Interviewer: The starting design is an antibody Fv against a TRASH domain-containing protein from Gimesia, possibly just one domain of it.

The target sequence: MPNAVQAPSIPAGMEGIAQLSATDQVAALRQRTCPVTQEPLGSMGKPIRVTVGGQSIFVCCEGCVAAVKRNPDKYLRGASTRQHSIIR

The starting design, numbered sequentially along each chain: VH: EVQLVQSGAEVKKPGESLKISCQAFGYEFDENAIEWIRQMPGQGLEWIGLIFPYSSKTNYNENFKGQATLSADKSSSTAYLQWSSLKASDTAMYFCARNPPAFPSAKNSHYWGQGTMVTVSS VL: DVVMTQTPLSLPVTPGEPASISCTSGQSLLLSNGTNRLHWYLQKPGQSPKLLIYKASNRASGVPDRFSGSGSGTDFTLKISRVEAEDVGVYFCSQSLKQSTTFGQGTKLEIK

Structure prediction before any mutation:
Amino acid sequence: MPNAVQAPSIPAGMEGIAQLSATDQVAALRQRTCPVTQEPLGSMGKPIRVTVGGQSIFVCCEGCVAAVKRNPDKYLRGASTRQHSIIR
Amino acid sequence: EVQLVQSGAEVKKPGESLKISCQAFGYEFDENAIEWIRQMPGQGLEWIGLIFPYSSKTNYNENFKGQATLSADKSSSTAYLQWSSLKASDTAMYFCARNPPAFPSAKNSHYWGQGTMVTVSS
Amino acid sequence: DVVMTQTPLSLPVTPGEPASISCTSGQSLLLSNGTNRLHWYLQKPGQSPKLLIYKASNRASGVPDRFSGSGSGTDFTLKISRVEAEDVGVYFCSQSLKQSTTFGQGTKLEIK
């Protein structure tokens, strides 16, 4: 026992990730940090998914949404290229 | 240079409302939060709440819900605190502060306005 | 809400002597990246508060190196190695764990 698959363990300082759907929790934990602030995702509450031109990333707060939307090439390129290349 | 400039001191009577402003300079206004904090004479700091100008989302101290209202005007880079039905116990210095997303970083990331003195007396 | 407790509340100090202020939080402020969401401010008489120390141990720009912060988790300390007359004021700790802020009660530092 415990060989059963469970929801991912949420590290201290990332508690806001627990507020996401199970699928999004996995994606946020894989990403780990906000590309705008470099803070841990979930450290400022529930991470926010931002989608621009069919690409998505998570950010840590509302101010980061504005930054990504103002300059998506800067933050989508720097966040994680492995995330969005999986979608085929 | 980052600067927050607040509206001038006000003298009010009980039951009147308040609207004070905080104009931001020198940074991307909608990429940051604005917090509001008050300090009664001779007392400590009380957090009122914050607003994200990008979305107008707010988070309030439970003690001030129903009394304080935060808003922001992105076109003028100005945040506002409104307070309904003032009481004498609302006499305080009211501060705005820039709350950056990665609170605070290596330099100059958490700036306070000069404060607005509000006196409520009959 | 995260309760922040400071001691002492009043701190008379002879110039040139060290000073130490303690701040305790009701829950851990330590994040997974090893940083603590604990900050120190100084409010000099008649002024707005100004950031001294951010994330427990980092001095803000322009803060003299006689100020240092230490601690992790729930217990934090601000130290002044040699107090100067310009250090008079009220010192506050604060937490920024979520999108809210809680301040300690303040420590009034005075020259005796």

How does it sit?

Designer: All structures and binding effects here come from computation, not measurement. Heavy Glu28, Asp30 and Glu31 form salt bridges with target Arg70, on a helix. Heavy Phe52 and Tyr54 lie against target Cys61, Glu62, Val65 and Ala66. The light chain covers loops, where its Arg37 and Lys55 pair with target Glu39.

Interviewer: Which ranks higher, the light L97M candidate or the template, our best design so far?

Designer: Neither; their predicted binding looks equivalent. Leu97, in CDR-L3, only grazes target Ser43, and methionine finds no lasting contact, so little seems at stake.

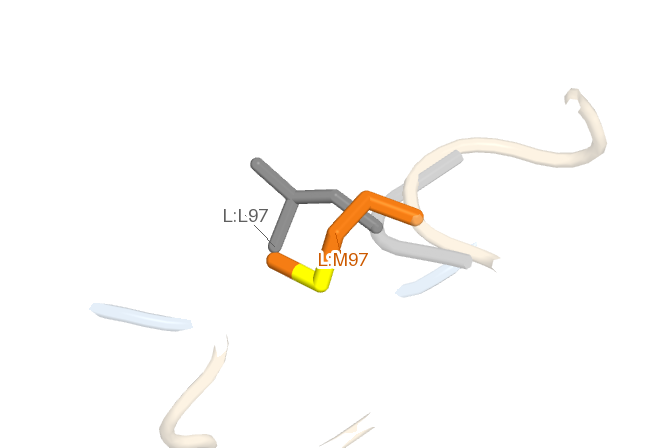
Light L97M, with no target residue near enough to draw; close-ups show old side chains gray, new ones orange and target residues blue. Each close-up shows one of several predicted models, with close polar atoms joined by dashes; the description keeps to bonds found in a majority of the models.

Interviewer: What's the outcome of heavy P101L+A106P?

Designer: No meaningful shift is predicted. In CDR-H3, Pro101 rests on target Thr37, Cys61 and Cys64, whereas leucine rests on Gly63 and Cys64. Heavy Ala102 leaves target Glu39, and position 106 makes no stable contact either way. It looks like an even trade.

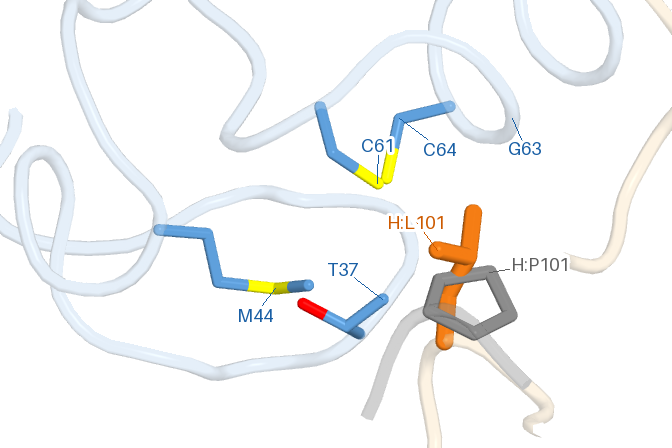
Heavy P101L with target Thr37, Met44, Cys61, Gly63 and Cys64.

Interviewer: Does heavy D30Y increase binding, decrease it or leave it unchanged?

Designer: It decreases predicted binding. This CDR-H1 aspartate pairs with target Arg70, while tyrosine merely brushes Gly63 and Ala66. The neutral ring apparently offers little in exchange for the salt bridge.

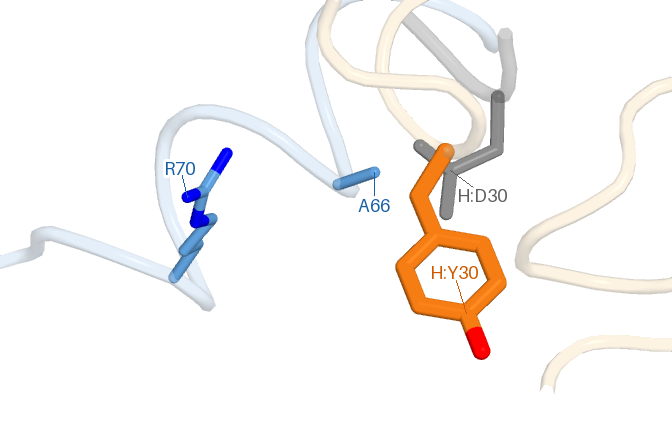
Heavy D30Y with target Ala66 and Arg70.

Interviewer: If built, would heavy E31P+F52Y beat the template?

Designer: Probably not; it's expected to fall short. Proline keeps Glu31's contact with target Ala67 but loses Arg70, salt bridge included. In CDR-H2, Tyr52 retains target Cys61 and Glu62 and adds Gly63, while heavy Pro101 leaves Cys61. I suspect the missing charge, though this pair can't establish that.

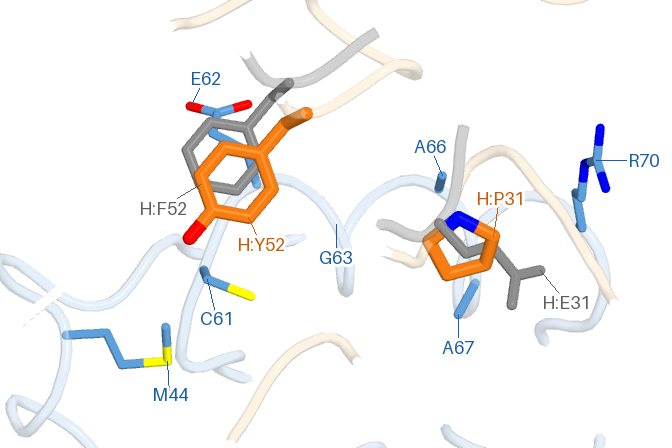
Heavy E31P+F52Y with target residues including Cys61, Glu62, Ala67 and Arg70.

Interviewer: Does heavy D30V + light R37A make the association less stable?

Designer: Yes, far less stable in the prediction, with no trustworthy pose to inspect. The mutations remove the charges that pair with target Arg70 and Glu39. Losing anchors on both chains may be too much, but I can't divide the blame.

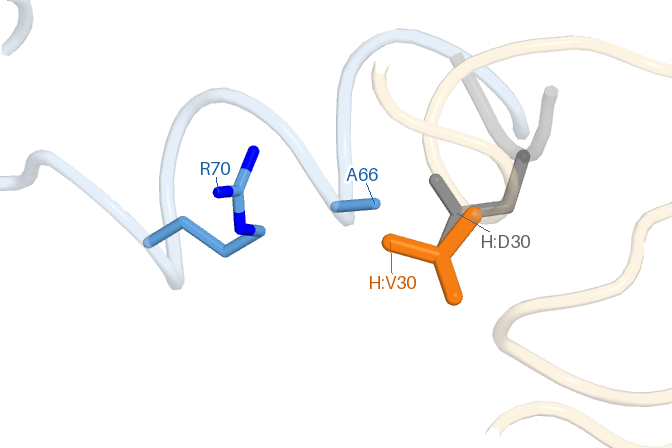
Heavy D30V with target Ala66 and Arg70.

Interviewer: If we make light R37V, do we lose affinity?

Designer: Yes, predicted affinity falls. From CDR-L1, Arg37 forms a salt bridge with target Glu39, hydrogen-bonds to Ser43 and leans on Met44. Valine holds none of them, presumably being too short and uncharged. Heavy Phe52 also loses target Cys61.

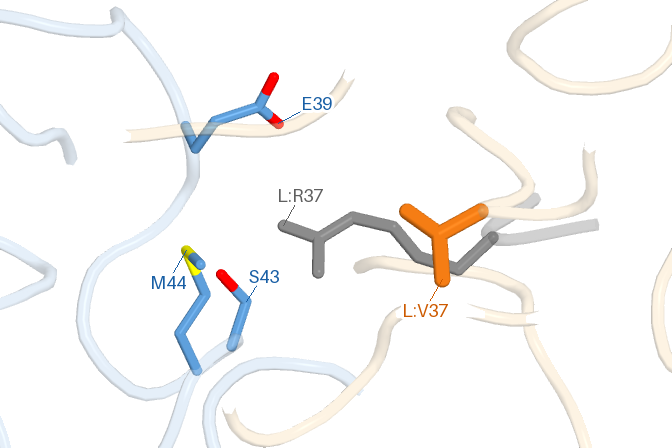
Light R37V with target Glu39, Ser43 and Met44.

Interviewer: How does light L31I+L97V rank against the template?

Designer: They look equivalent in predicted binding. Position 31, in CDR-L1, trades target Ser43 for Pro40, while Val97 skims Ser43 as leucine does. Light Arg37 gains a hydrogen bond to that serine's backbone. These similar hydrophobic side chains seem simply to reshuffle contacts.

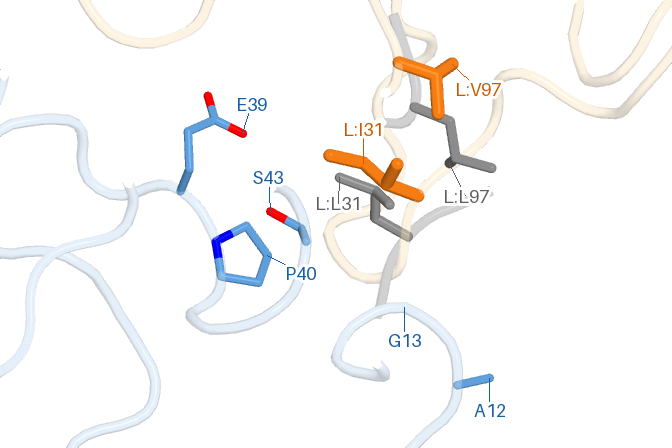
Light L31I+L97V with target Ala12, Gly13, Glu39, Pro40 and Ser43.

Interviewer: What comes of heavy Y54P?

Designer: A reduction in predicted binding. Tyr54, in CDR-H2, covers Val65 and Ala66 on the target helix, and proline makes no lasting contact. Heavy Phe52 and Pro101 both lose target Cys61, though heavy Phe103 picks up Met44. Uncovering that hydrophobic patch is a plausible cost.

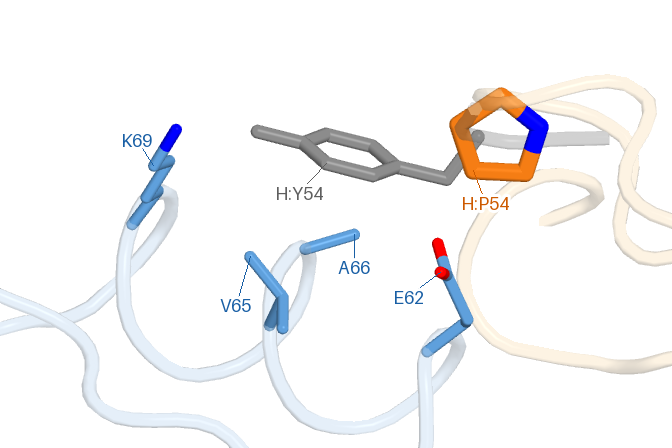
Heavy Y54P with target Glu62, Val65, Ala66 and Lys69.

Interviewer: How would you classify heavy F52Y alone?

Designer: Predicted binding is unchanged. Either ring sits against target Cys61 and Glu62, and the hydroxyl adds no hydrogen bond. That points to E31P as the likelier liability in the earlier pair.

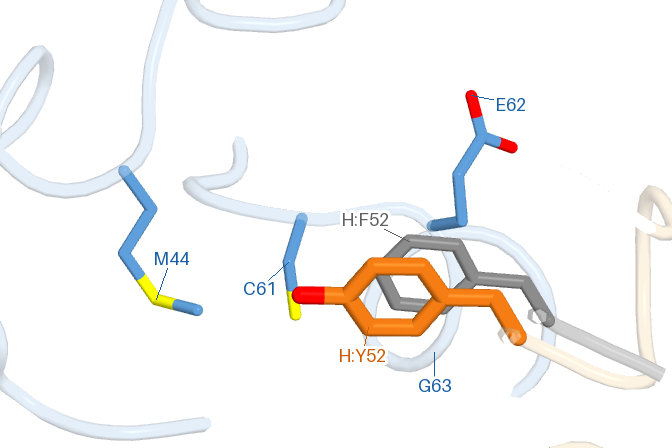
Heavy F52Y with target Met44, Cys61, Glu62 and Gly63.

Interviewer: Would heavy D30S+E31D outdo the template?

Designer: Probably not; it's predicted to fall far short, and its pose is too uncertain to read. Both original residues pair with target Arg70. Serine removes one charge and aspartate shortens the other's reach, so retaining an acid nearby may not be enough.

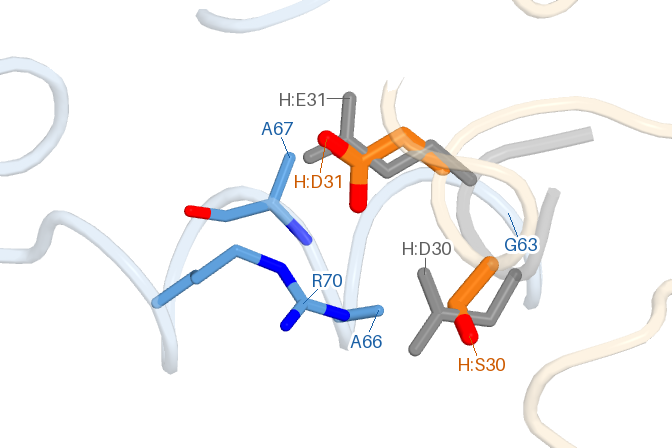
Heavy D30S+E31D with target Gly63, Ala66, Ala67 and Arg70.

Interviewer: Does heavy E31N destabilize the association?

Designer: Yes, the modelled association is less stable. Asparagine still touches target Ala67 and hydrogen-bonds to its backbone and to Arg70, but the salt bridge is gone. Heavy Pro101 and Ala102 also lose target Thr37, and Pro101 loses Cys61. Neutral hydrogen bonds seem a poor substitute for glutamate here.

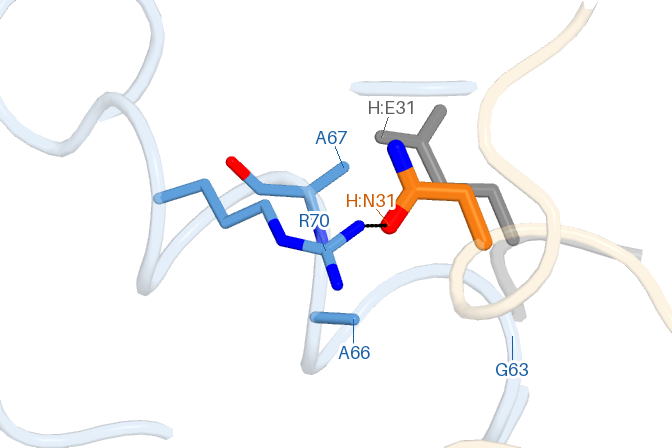
Heavy E31N with target Gly63, Ala66, Ala67 and Arg70.

Interviewer: Do we lose affinity with heavy Y54M?

Designer: Yes, computed affinity drops. Methionine touches target Val65 and Ala66 just as tyrosine does, so the contacts don't explain it. Taken with the proline result, it suggests a broad, rigid ring suits this surface.

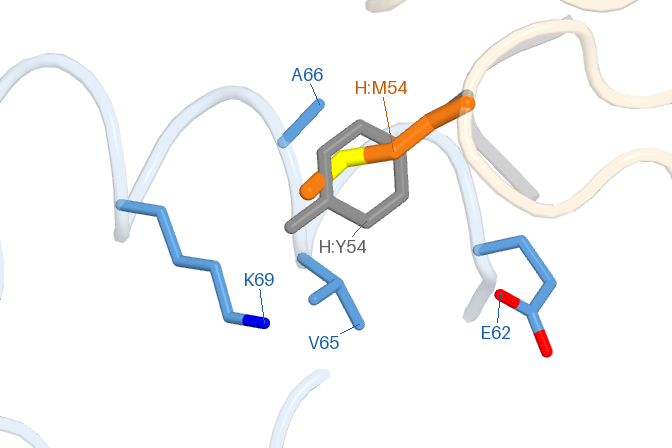
Heavy Y54M with target Glu62, Val65, Ala66 and Lys69.

Interviewer: Which binds more strongly, heavy E28Y or the template?

Designer: The candidate is predicted to be stronger and becomes the template. Glu28's salt bridge to target Arg70 gives way to tyrosine lying against that arginine, and heavy Asp30 gains contact with target Ala66. With Asp30 and Glu31 already supplying negative charge, an aromatic face may be more useful than another acid.

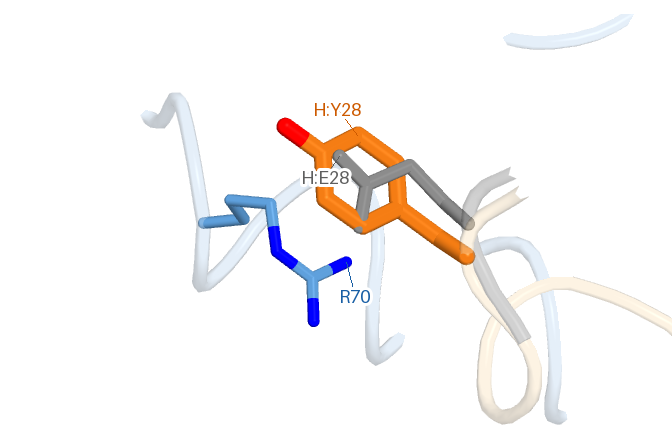
Heavy E28Y with target Arg70.

Interviewer: On that template, what's the outcome of heavy P100L+P101L?

Designer: A predicted improvement, so both mutations carry forward. Position 100 has no stable target contact before or after. Position 101 moves from target Thr37, Cys61, Gly63 and Cys64 to Met44. Heavy Asn32 gains a backbone-to-backbone hydrogen bond with target Gly63, heavy Phe52 reaches that glycine, and heavy Tyr54 hydrogen-bonds to target Lys69. Meanwhile heavy Glu31 stops lying against Arg70, though their salt bridge stays, and heavy Ala102 leaves Thr37.

Replacing adjacent prolines may let CDR-H3 relax and the interface resettle. P101L brings no gain alongside A106P, and P100L never appears alone, so the credit belongs to the pair.

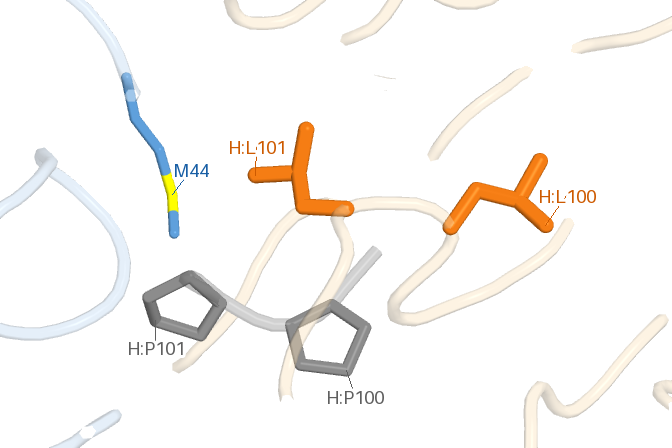
Heavy P100L+P101L with target Met44, the old binder overlaid on the new pose.

Interviewer: Is binding increased, decreased or unchanged by heavy F52A + light R37Y?

Designer: Greatly decreased in the prediction, so the template stays. Ala52 keeps target Glu62 but loses Cys61 and Gly63. Tyr37 touches and hydrogen-bonds to target Glu39, without arginine's salt bridge or its bond to Ser43. Heavy Asn32 loses its Gly63 bond and light Leu31 leaves target Pro40, though heavy Glu31 settles back against Arg70. The missing ring and missing charge could both contribute.

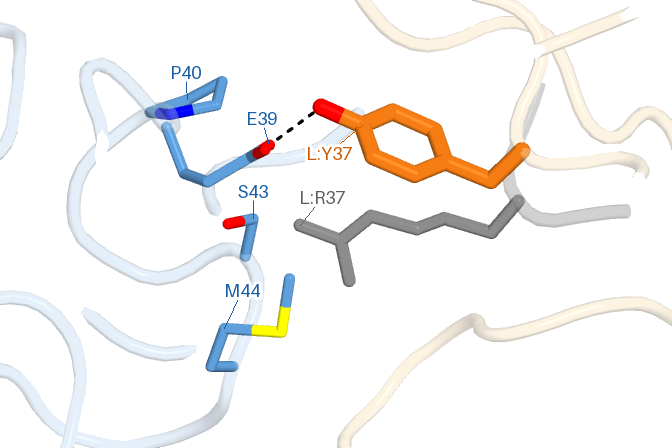
Light R37Y with target Glu39, Pro40, Ser43 and Met44.

Interviewer: Which design is best overall?

Designer: The one carrying heavy E28Y+P100L+P101L. It's predicted to bind far better than the start, with a confidently modelled interface.

Its sequence: VH: EVQLVQSGAEVKKPGESLKISCQAFGYYFDENAIEWIRQMPGQGLEWIGLIFPYSSKTNYNENFKGQATLSADKSSSTAYLQWSSLKASDTAMYFCARNLLAFPSAKNSHYWGQGTMVTVSS VL: DVVMTQTPLSLPVTPGEPASISCTSGQSLLLSNGTNRLHWYLQKPGQSPKLLIYKASNRASGVPDRFSGSGSGTDFTLKISRVEAEDVGVYFCSQSLKQSTTFGQGTKLEIK

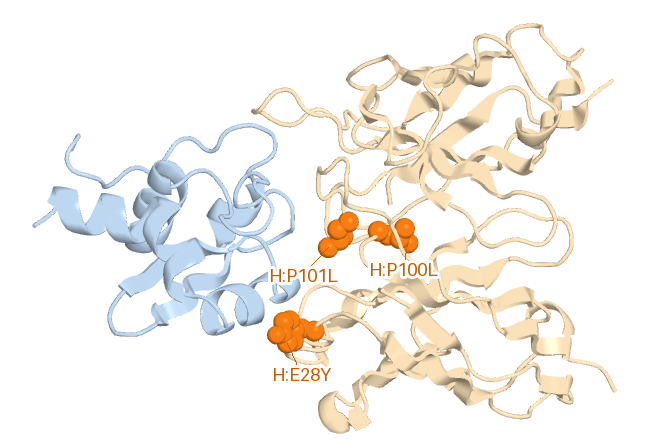
The final complex, target pale blue and binder pale orange, with side chains that differ from the start as orange spheres.

Interviewer: What does this target want from a binder?

Designer: The predictions favor complementary charge at separate anchors. Target Arg70 suits aspartate at heavy 30 and glutamate at heavy 31, with tyrosine alongside at heavy 28. Target Glu39 suits arginine at light 37, accompanied by light Lys55, which goes unvaried.

They also favor aromatic cover: phenylalanine or tyrosine at heavy 52 over target Cys61 and Glu62, and tyrosine at heavy 54 over Val65 and Ala66. Leucines at heavy 100 and 101 are favored together, with the latter against target Met44. Light 31 and 97 tolerate the similar hydrophobic residues tried, without predicted gain.

Avoid neutralizing heavy 30, heavy 31 or light 37, or giving up the ring at heavy 54. Shrinking heavy 52 is suspect too, though that evidence comes only from a paired mutation.